Side-chain changes in a minibinder against cytochrome b562

The starting design is a 73-residue minibinder that lays two helices against its target, soluble cytochrome b562 from Enterobacterales. Every structure and outcome here is a computed prediction, with no laboratory measurement behind it.

Target sequence: MKDKNIDSFKKDLSSFKQSAQEAQRTSVTGNDKATFDSGMKQLLDEVNVVEATAEQKGLAPAQQEAKKLRDIMAQFHTKLGV

Starting design: SMETHAALLKILVDVISDIIEPLSYPVRKQEAAGSDPKDVEQIKKLIRKFKALRKKLRKEIKQLEKDIAAANS

Modelled complex:
Amino acid sequence: MKDKNIDSFKKDLSSFKQSAQEAQRTSVTGNDKATFDSGMKQLLDEVNVVEATAEQKGLAPAQQEAKKLRDIMAQFHTKLGV
Amino acid sequence: SMETHAALLKILVDVISDIIEPLSYPVRKQEAAGSDPKDVEQIKKLIRKFKALRKKLRKEIKQLEKDIAAANS
Repeated sequence: MKDKNIDSFKKDLSSFKQSAQEAQRTSVTGNDKATFDSGMKQLLDEVNVVEATAEQKGLAPAQQEAKKLRDIMAQFHTKLGV
Repeated sequence: SMETHAALLKILVDVISDIIEPLSYPVRKQEAAGSDPKDVEQIKKLIRKFKALRKKLRKEIKQLEKDIAAANS
């Protein structure tokens, strides 16, 4: 019941984290690499907070925390010029 | 709740889309510059993994929305 929704979300987060960590290890072009890696680090740090929040407090508080992911991505896109 | 679960997945879908776009642009620049094909292919495989995850999440969102609608009827 509660395990199903939280467990499903945690599995999706785990898959996302694996891909994002792989992105950090993958070679990306010159000046964009530093900006991309910094953005991915901020993103992964916040994803870890979201995961802990979902585990400790539930999905509703996790949703409020996850809104910060949008802010991180907006700053990331601004720095990359996209 | 199912609504909260769907909202979280929608945020993740948006984040994935925001990752794919900047990965695609540097790939095109590296290919034009004659970068190592193995490095370019690694990035392309990563893009495919994010797209696959995004597709899976979109299916999960649709199922949750269907279940929400059924619960409300």

The binder's first helix sets Leu8, Leu12, Val15 and Ile19 along a nonpolar surface that includes target Phe9, Phe16, Leu43 and Met73. Its second helix also reaches target Phe16, through Phe50 and Leu53. Each candidate changes the binder and is compared with the current lead, the best design so far.

What comes of changing aspartate 18 to isoleucine and isoleucine 43 to tryptophan?

Result: The candidate scores level with the start, which stays the lead. Trp43 spreads over the target's Thr26 to Val28 loop, but binder position 18 loses its backbone hydrogen bond to target His77. Gain and loss may cancel.

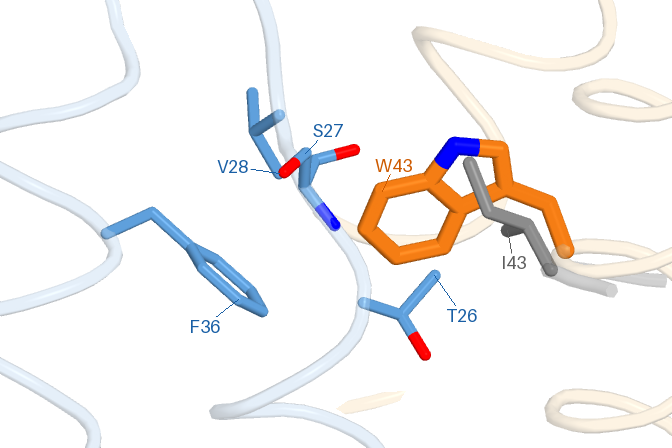
Isoleucine 43 (gray) to tryptophan (orange), with target Thr26, Ser27, Val28 and Phe36 in blue. These views use one predicted model apiece and draw its polar contacts as dashes; some don't hold up in repeat predictions, and the text doesn't count them.

How does isoleucine 11 to leucine fare?

Result: Predicted affinity holds steady, and the change is dropped. Leucine still touches target Ala66 and Leu69, though no longer Arg70, so either nonpolar shape seems adequate.

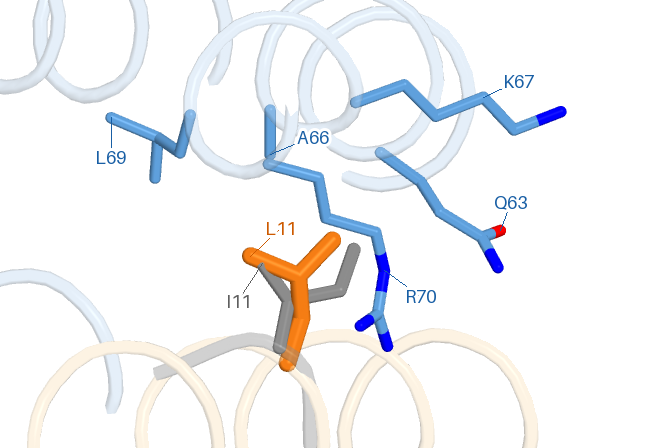
Isoleucine 11 to leucine, near target Ala66, Leu69 and Arg70.

What about valine 15 to leucine?

Result: The modelled interface is about as good, and valine stays. The longer side chain meets the same target residues, Phe16, Leu43, Leu69 and Met73, and finds no new partner.

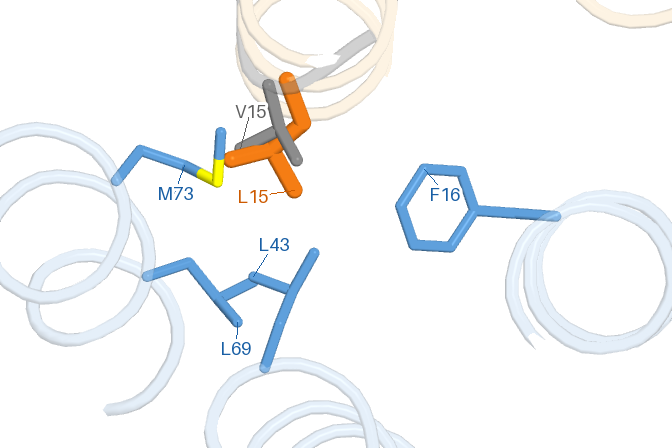
Valine 15 to leucine, among target Phe16, Leu43, Leu69 and Met73.

What follows from isoleucine 19 to leucine with proline 26 to leucine?

Result: Predicted affinity increases greatly, and this candidate becomes the current lead. Leu19 keeps target Phe16, Met40 and Leu43 and adds Met73. Where proline touched only target Val28, Leu26 also reaches Asp32 and Phe36. Fuller nonpolar packing and the removal of a helix-straining proline may both help, but the two changes cannot be separated here.

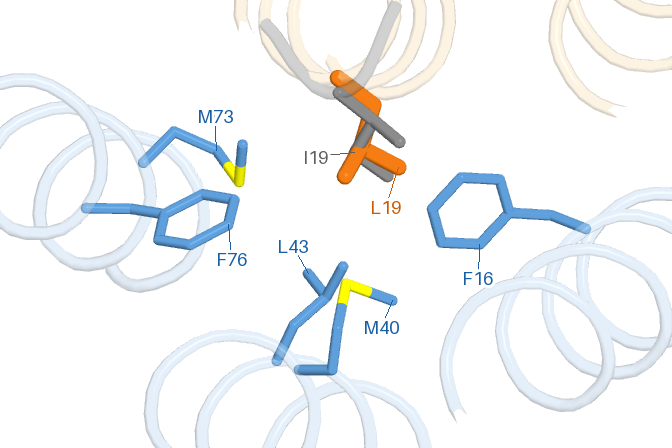
Isoleucine 19 to leucine, among target Phe16, Met40, Leu43 and Met73.

How do methionine 2 to phenylalanine and leucine 19 to arginine compare with the lead?

Result: The candidate scores about the same and is set aside. Binder position 2 only grazes target Asn5 either way. Arg19 leaves target Phe16 and Met73 but lies along Met40 and Leu43 and hydrogen-bonds to the Phe36 backbone, perhaps offsetting the cost of a charge in nonpolar surroundings.

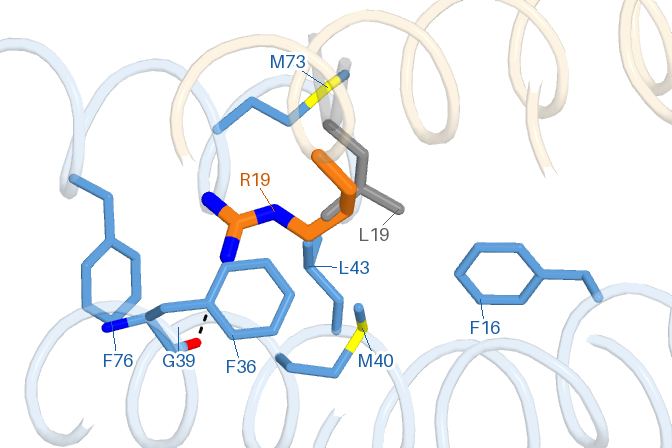
Leucine 19 to arginine, near target Phe36, Met40 and Leu43.

What does tyrosine 25 to arginine do?

Result: It is predicted to diminish binding, so tyrosine stays. Both side chains touch target Val82, but the neighboring binder Leu26 loses target Asp32 and Phe36, suggesting an indirect cost.

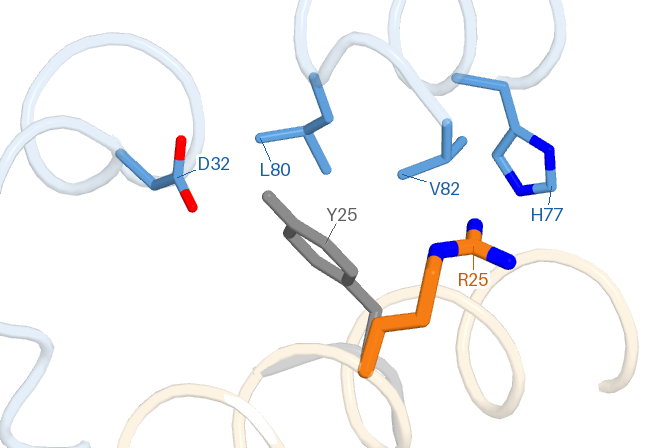
Tyrosine 25 to arginine, with target Asp32, Leu80 and Val82.

What happens with histidine 5 to leucine and glutamine 42 to lysine?

Result: Predicted affinity is essentially unchanged, and neither is kept. Leu5 still touches target Asn5 and Phe9, without histidine's hydrogen bond. Lys42 gives up glutamine's hold on target Thr26 and Ser27. These polar contacts appear dispensable.

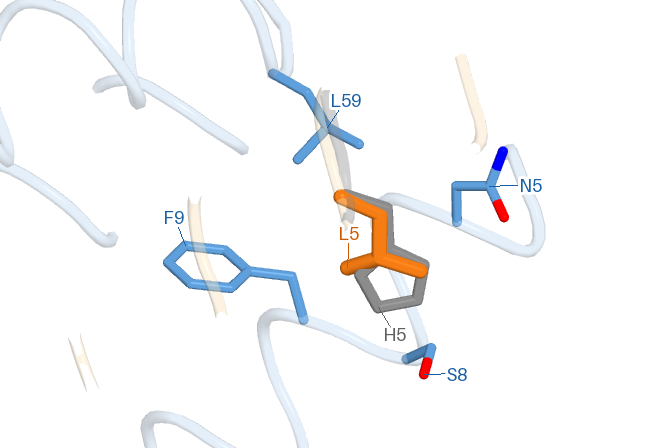
Histidine 5 to leucine, beside target Asn5 and Phe9.

And histidine 5 to tyrosine with proline 22 to valine?

Result: The candidate roughly ties the current lead, which stands. Tyr5 hydrogen-bonds to target Asp12 instead of Asn5, and Val22 adds target Phe36 and Leu80. Binder Lys56 loses its salt bridge to target Asp12, possibly balancing the gains.

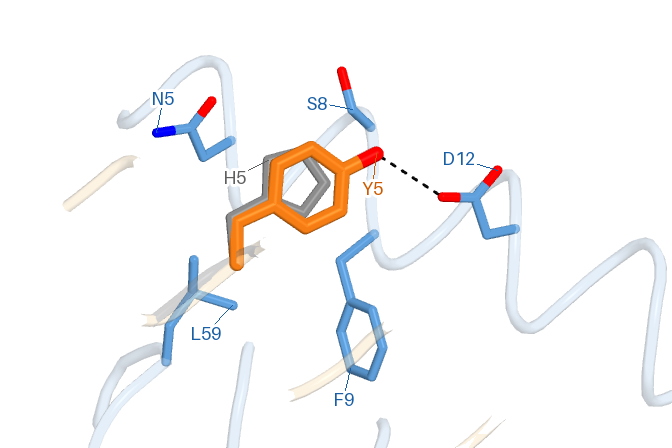
Histidine 5 to tyrosine, with target Asn5, Ser8, Phe9 and Asp12.

Where do histidine 5 to isoleucine and phenylalanine 50 to glutamine leave the design?

Result: It is a poorer predicted binder, and both changes are dropped. Ile5 cannot make histidine's hydrogen bond to target Asn5, while Gln50 keeps target Phe16 but loses Ser19. Since position 5 has tolerated other side chains, replacing an aromatic ring with a polar amide is the likelier cause, though it is not tested alone.

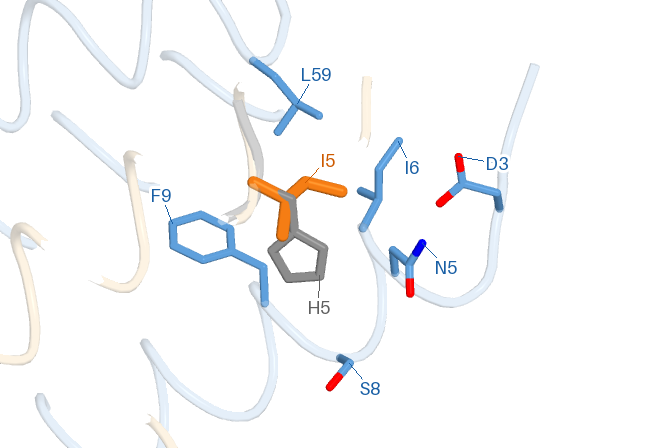
Histidine 5 to isoleucine, near target Asn5, Ile6 and Leu59.

What is the effect of proline 22 to alanine?

Result: The modelled interface improves, giving a new lead. Alanine keeps target Phe76 and loses His77, while binder Glu21 gains target Val82. The contacts explain little. Alanine may simply suit the helix better than proline or branched valine.

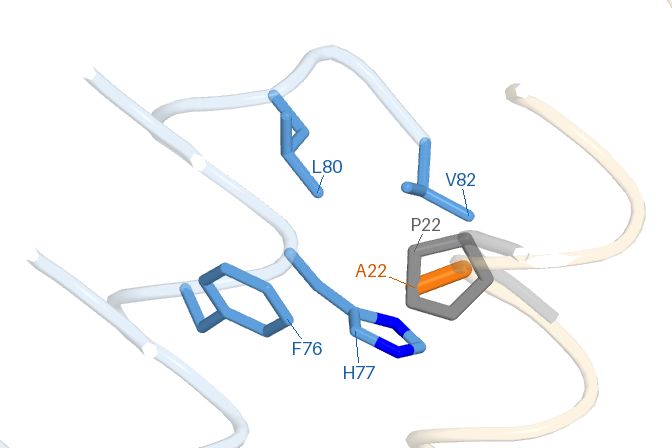
Proline 22 to alanine, with target Phe76, His77 and Val82.

How do leucine 46 to alanine and leucine 57 to phenylalanine fare together?

Result: The pair is predicted to boost binding, and both are carried forward. Ala46 retains target Ala23 but gives up Glu22 and Thr26. Phe57 keeps target Asp12 and reaches Phe16. That aromatic contact is a plausible reason, but either change could be responsible.

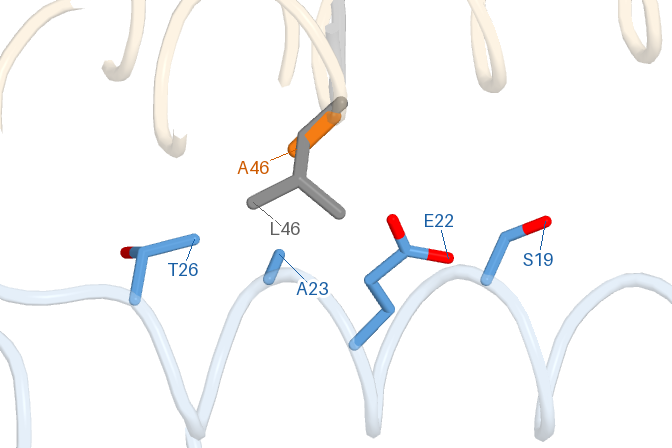
Leucine 46 to alanine, near target Glu22, Ala23 and Thr26.

What comes of valine 15 to phenylalanine with glutamate 60 to histidine?

Result: The candidate scores far below the current lead and is discarded. Phe15 adds target Leu43, and His60 hydrogen-bonds to target Asp12 instead of Ser8. However, binder Leu12 loses target Phe16, and binder Ile11 and Asp14 lose target Arg70, breaking a salt bridge. The bulky ring may wedge the first helix away, although His60 could contribute.

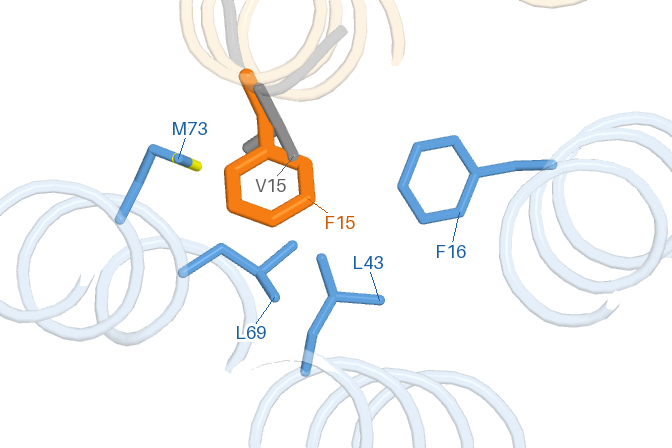
Valine 15 to phenylalanine, among target Phe16, Leu43, Leu69 and Met73.

What about glutamine 30 to phenylalanine with glutamate 60 to lysine?

Result: Predicted affinity barely moves, and the lead stands. Lys60 turns a like-charge pairing with target Asp12 into a salt bridge, while Phe30 trades hydrogen bonds to target Thr29 for contact with Val28. The effects may be small or opposed.

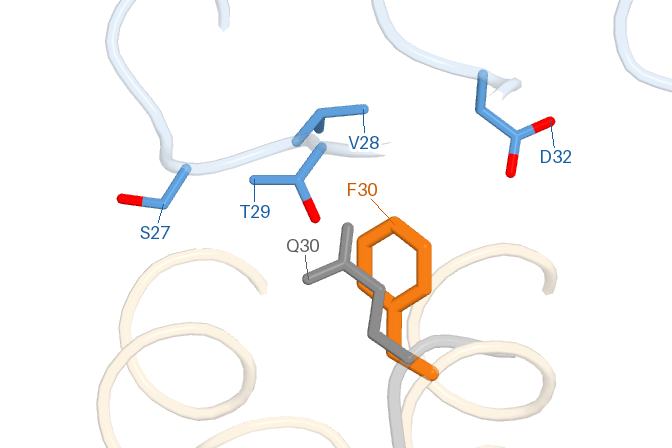
Glutamine 30 to phenylalanine, beside target Val28 and Thr29.

How does histidine 5 to tyrosine do alone?

Result: It scores on a par with the current lead and is not kept. Tyrosine reproduces histidine's packing and its hydrogen bond to target Asp12, though not the one to Asn5.

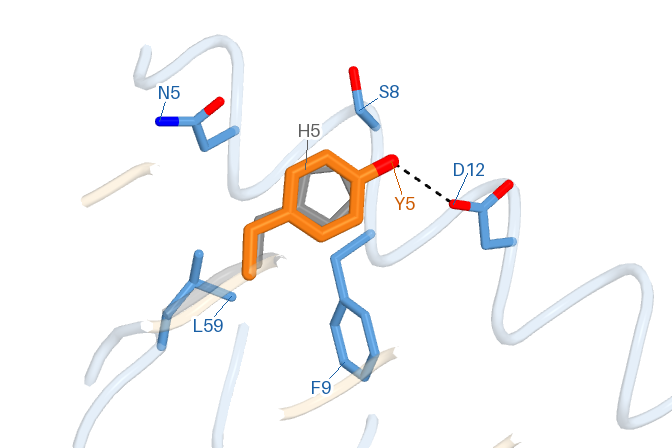
Histidine 5 to tyrosine, near target Asn5, Ser8, Phe9 and Asp12.

What happens with leucine 19 to isoleucine and glutamine 30 to methionine?

Result: The modelled interface deteriorates, so the lead is retained. Ile19 exchanges target Leu43 for Phe36 and Met40, and Met30 swaps hydrogen bonds to target Thr29 for contact with Val28. Binder Leu12 loses target Phe16, and binder Leu26 loses target Val28 and Phe36, suggesting disturbed packing along the helix.

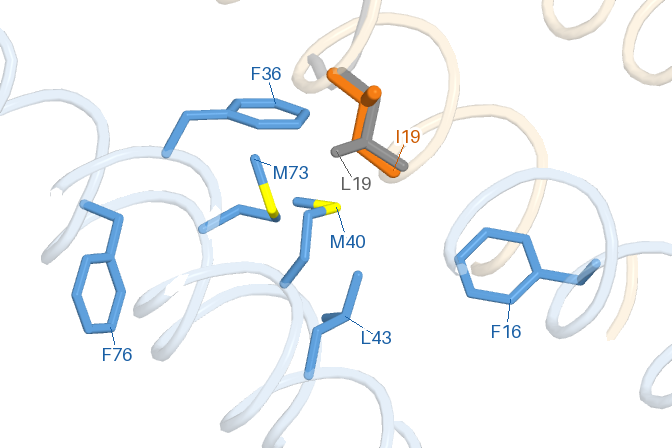
Leucine 19 to isoleucine, among target Phe16, Phe36, Met40 and Leu43.

What does histidine 5 to phenylalanine do?

Result: Predicted binding is much the same, and histidine stays. The new ring still rests against target Asn5, Ser8 and Phe9 without hydrogen bonds, again implying that those bonds matter little.

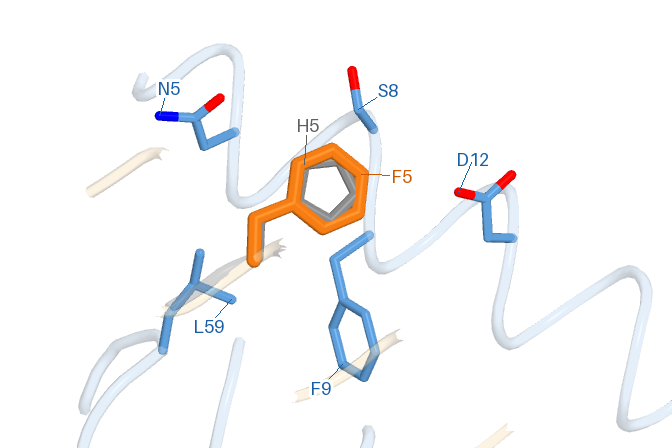
Histidine 5 to phenylalanine, beside target Asn5, Ser8 and Phe9.

And glutamine 30 to methionine by itself?

Result: The candidate scores level with the current lead and is not adopted. Methionine again gives up target Thr29 for Val28. Because this exchange is neutral alone, isoleucine at binder position 19 probably explains the decline when the two are paired.

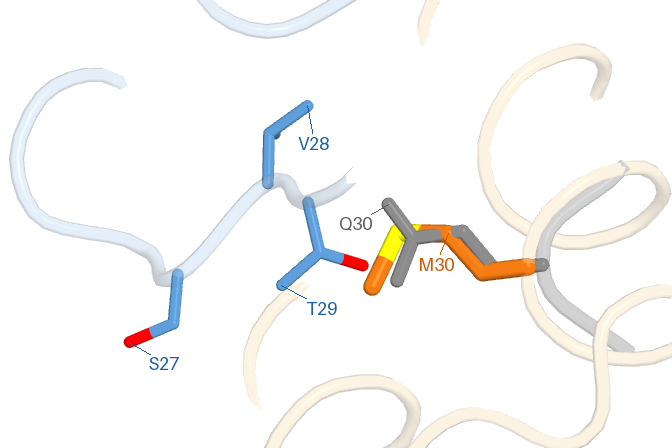
Glutamine 30 to methionine, with target Ser27, Val28 and Thr29.

The best design overall carries Leu19, Ala22, Leu26, Ala46 and Phe57. It is a far better predicted binder than the start, and its interface is modelled with confidence.

Final design: SMETHAALLKILVDVISDLIEALSYLVRKQEAAGSDPKDVEQIKKAIRKFKALRKKFRKEIKQLEKDIAAANS

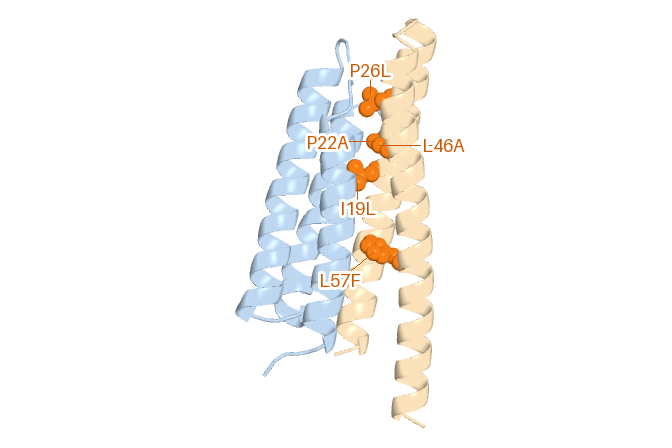
The final complex, with the target pale blue, the binder pale orange and side chains that differ from the start as orange spheres.

Against this target, the predictions favor a closely fitted nonpolar face. Binder Leu8 covers target Phe9, while binder Leu12, Val15, Ile16, Leu19, Phe50, Leu53 and Phe57 gather around target Phe16. On the binder, they prefer leucine to isoleucine at 19, alanine to proline at 22, and tyrosine to arginine at 25. Paired changes also support leucine at 26, reaching target Val28 and Phe36, and a small residue at 46 together with an aromatic one at 57.

Binder position 15 accepts valine or leucine, and the salt bridge from binder Asp14 to target Arg70 seems worth preserving. A bulky ring at binder position 15 and a polar side chain at 50 look best avoided, although each is seen only alongside another change. Binder positions 5, 11 and 30 tolerate substitution, but with no predicted gain.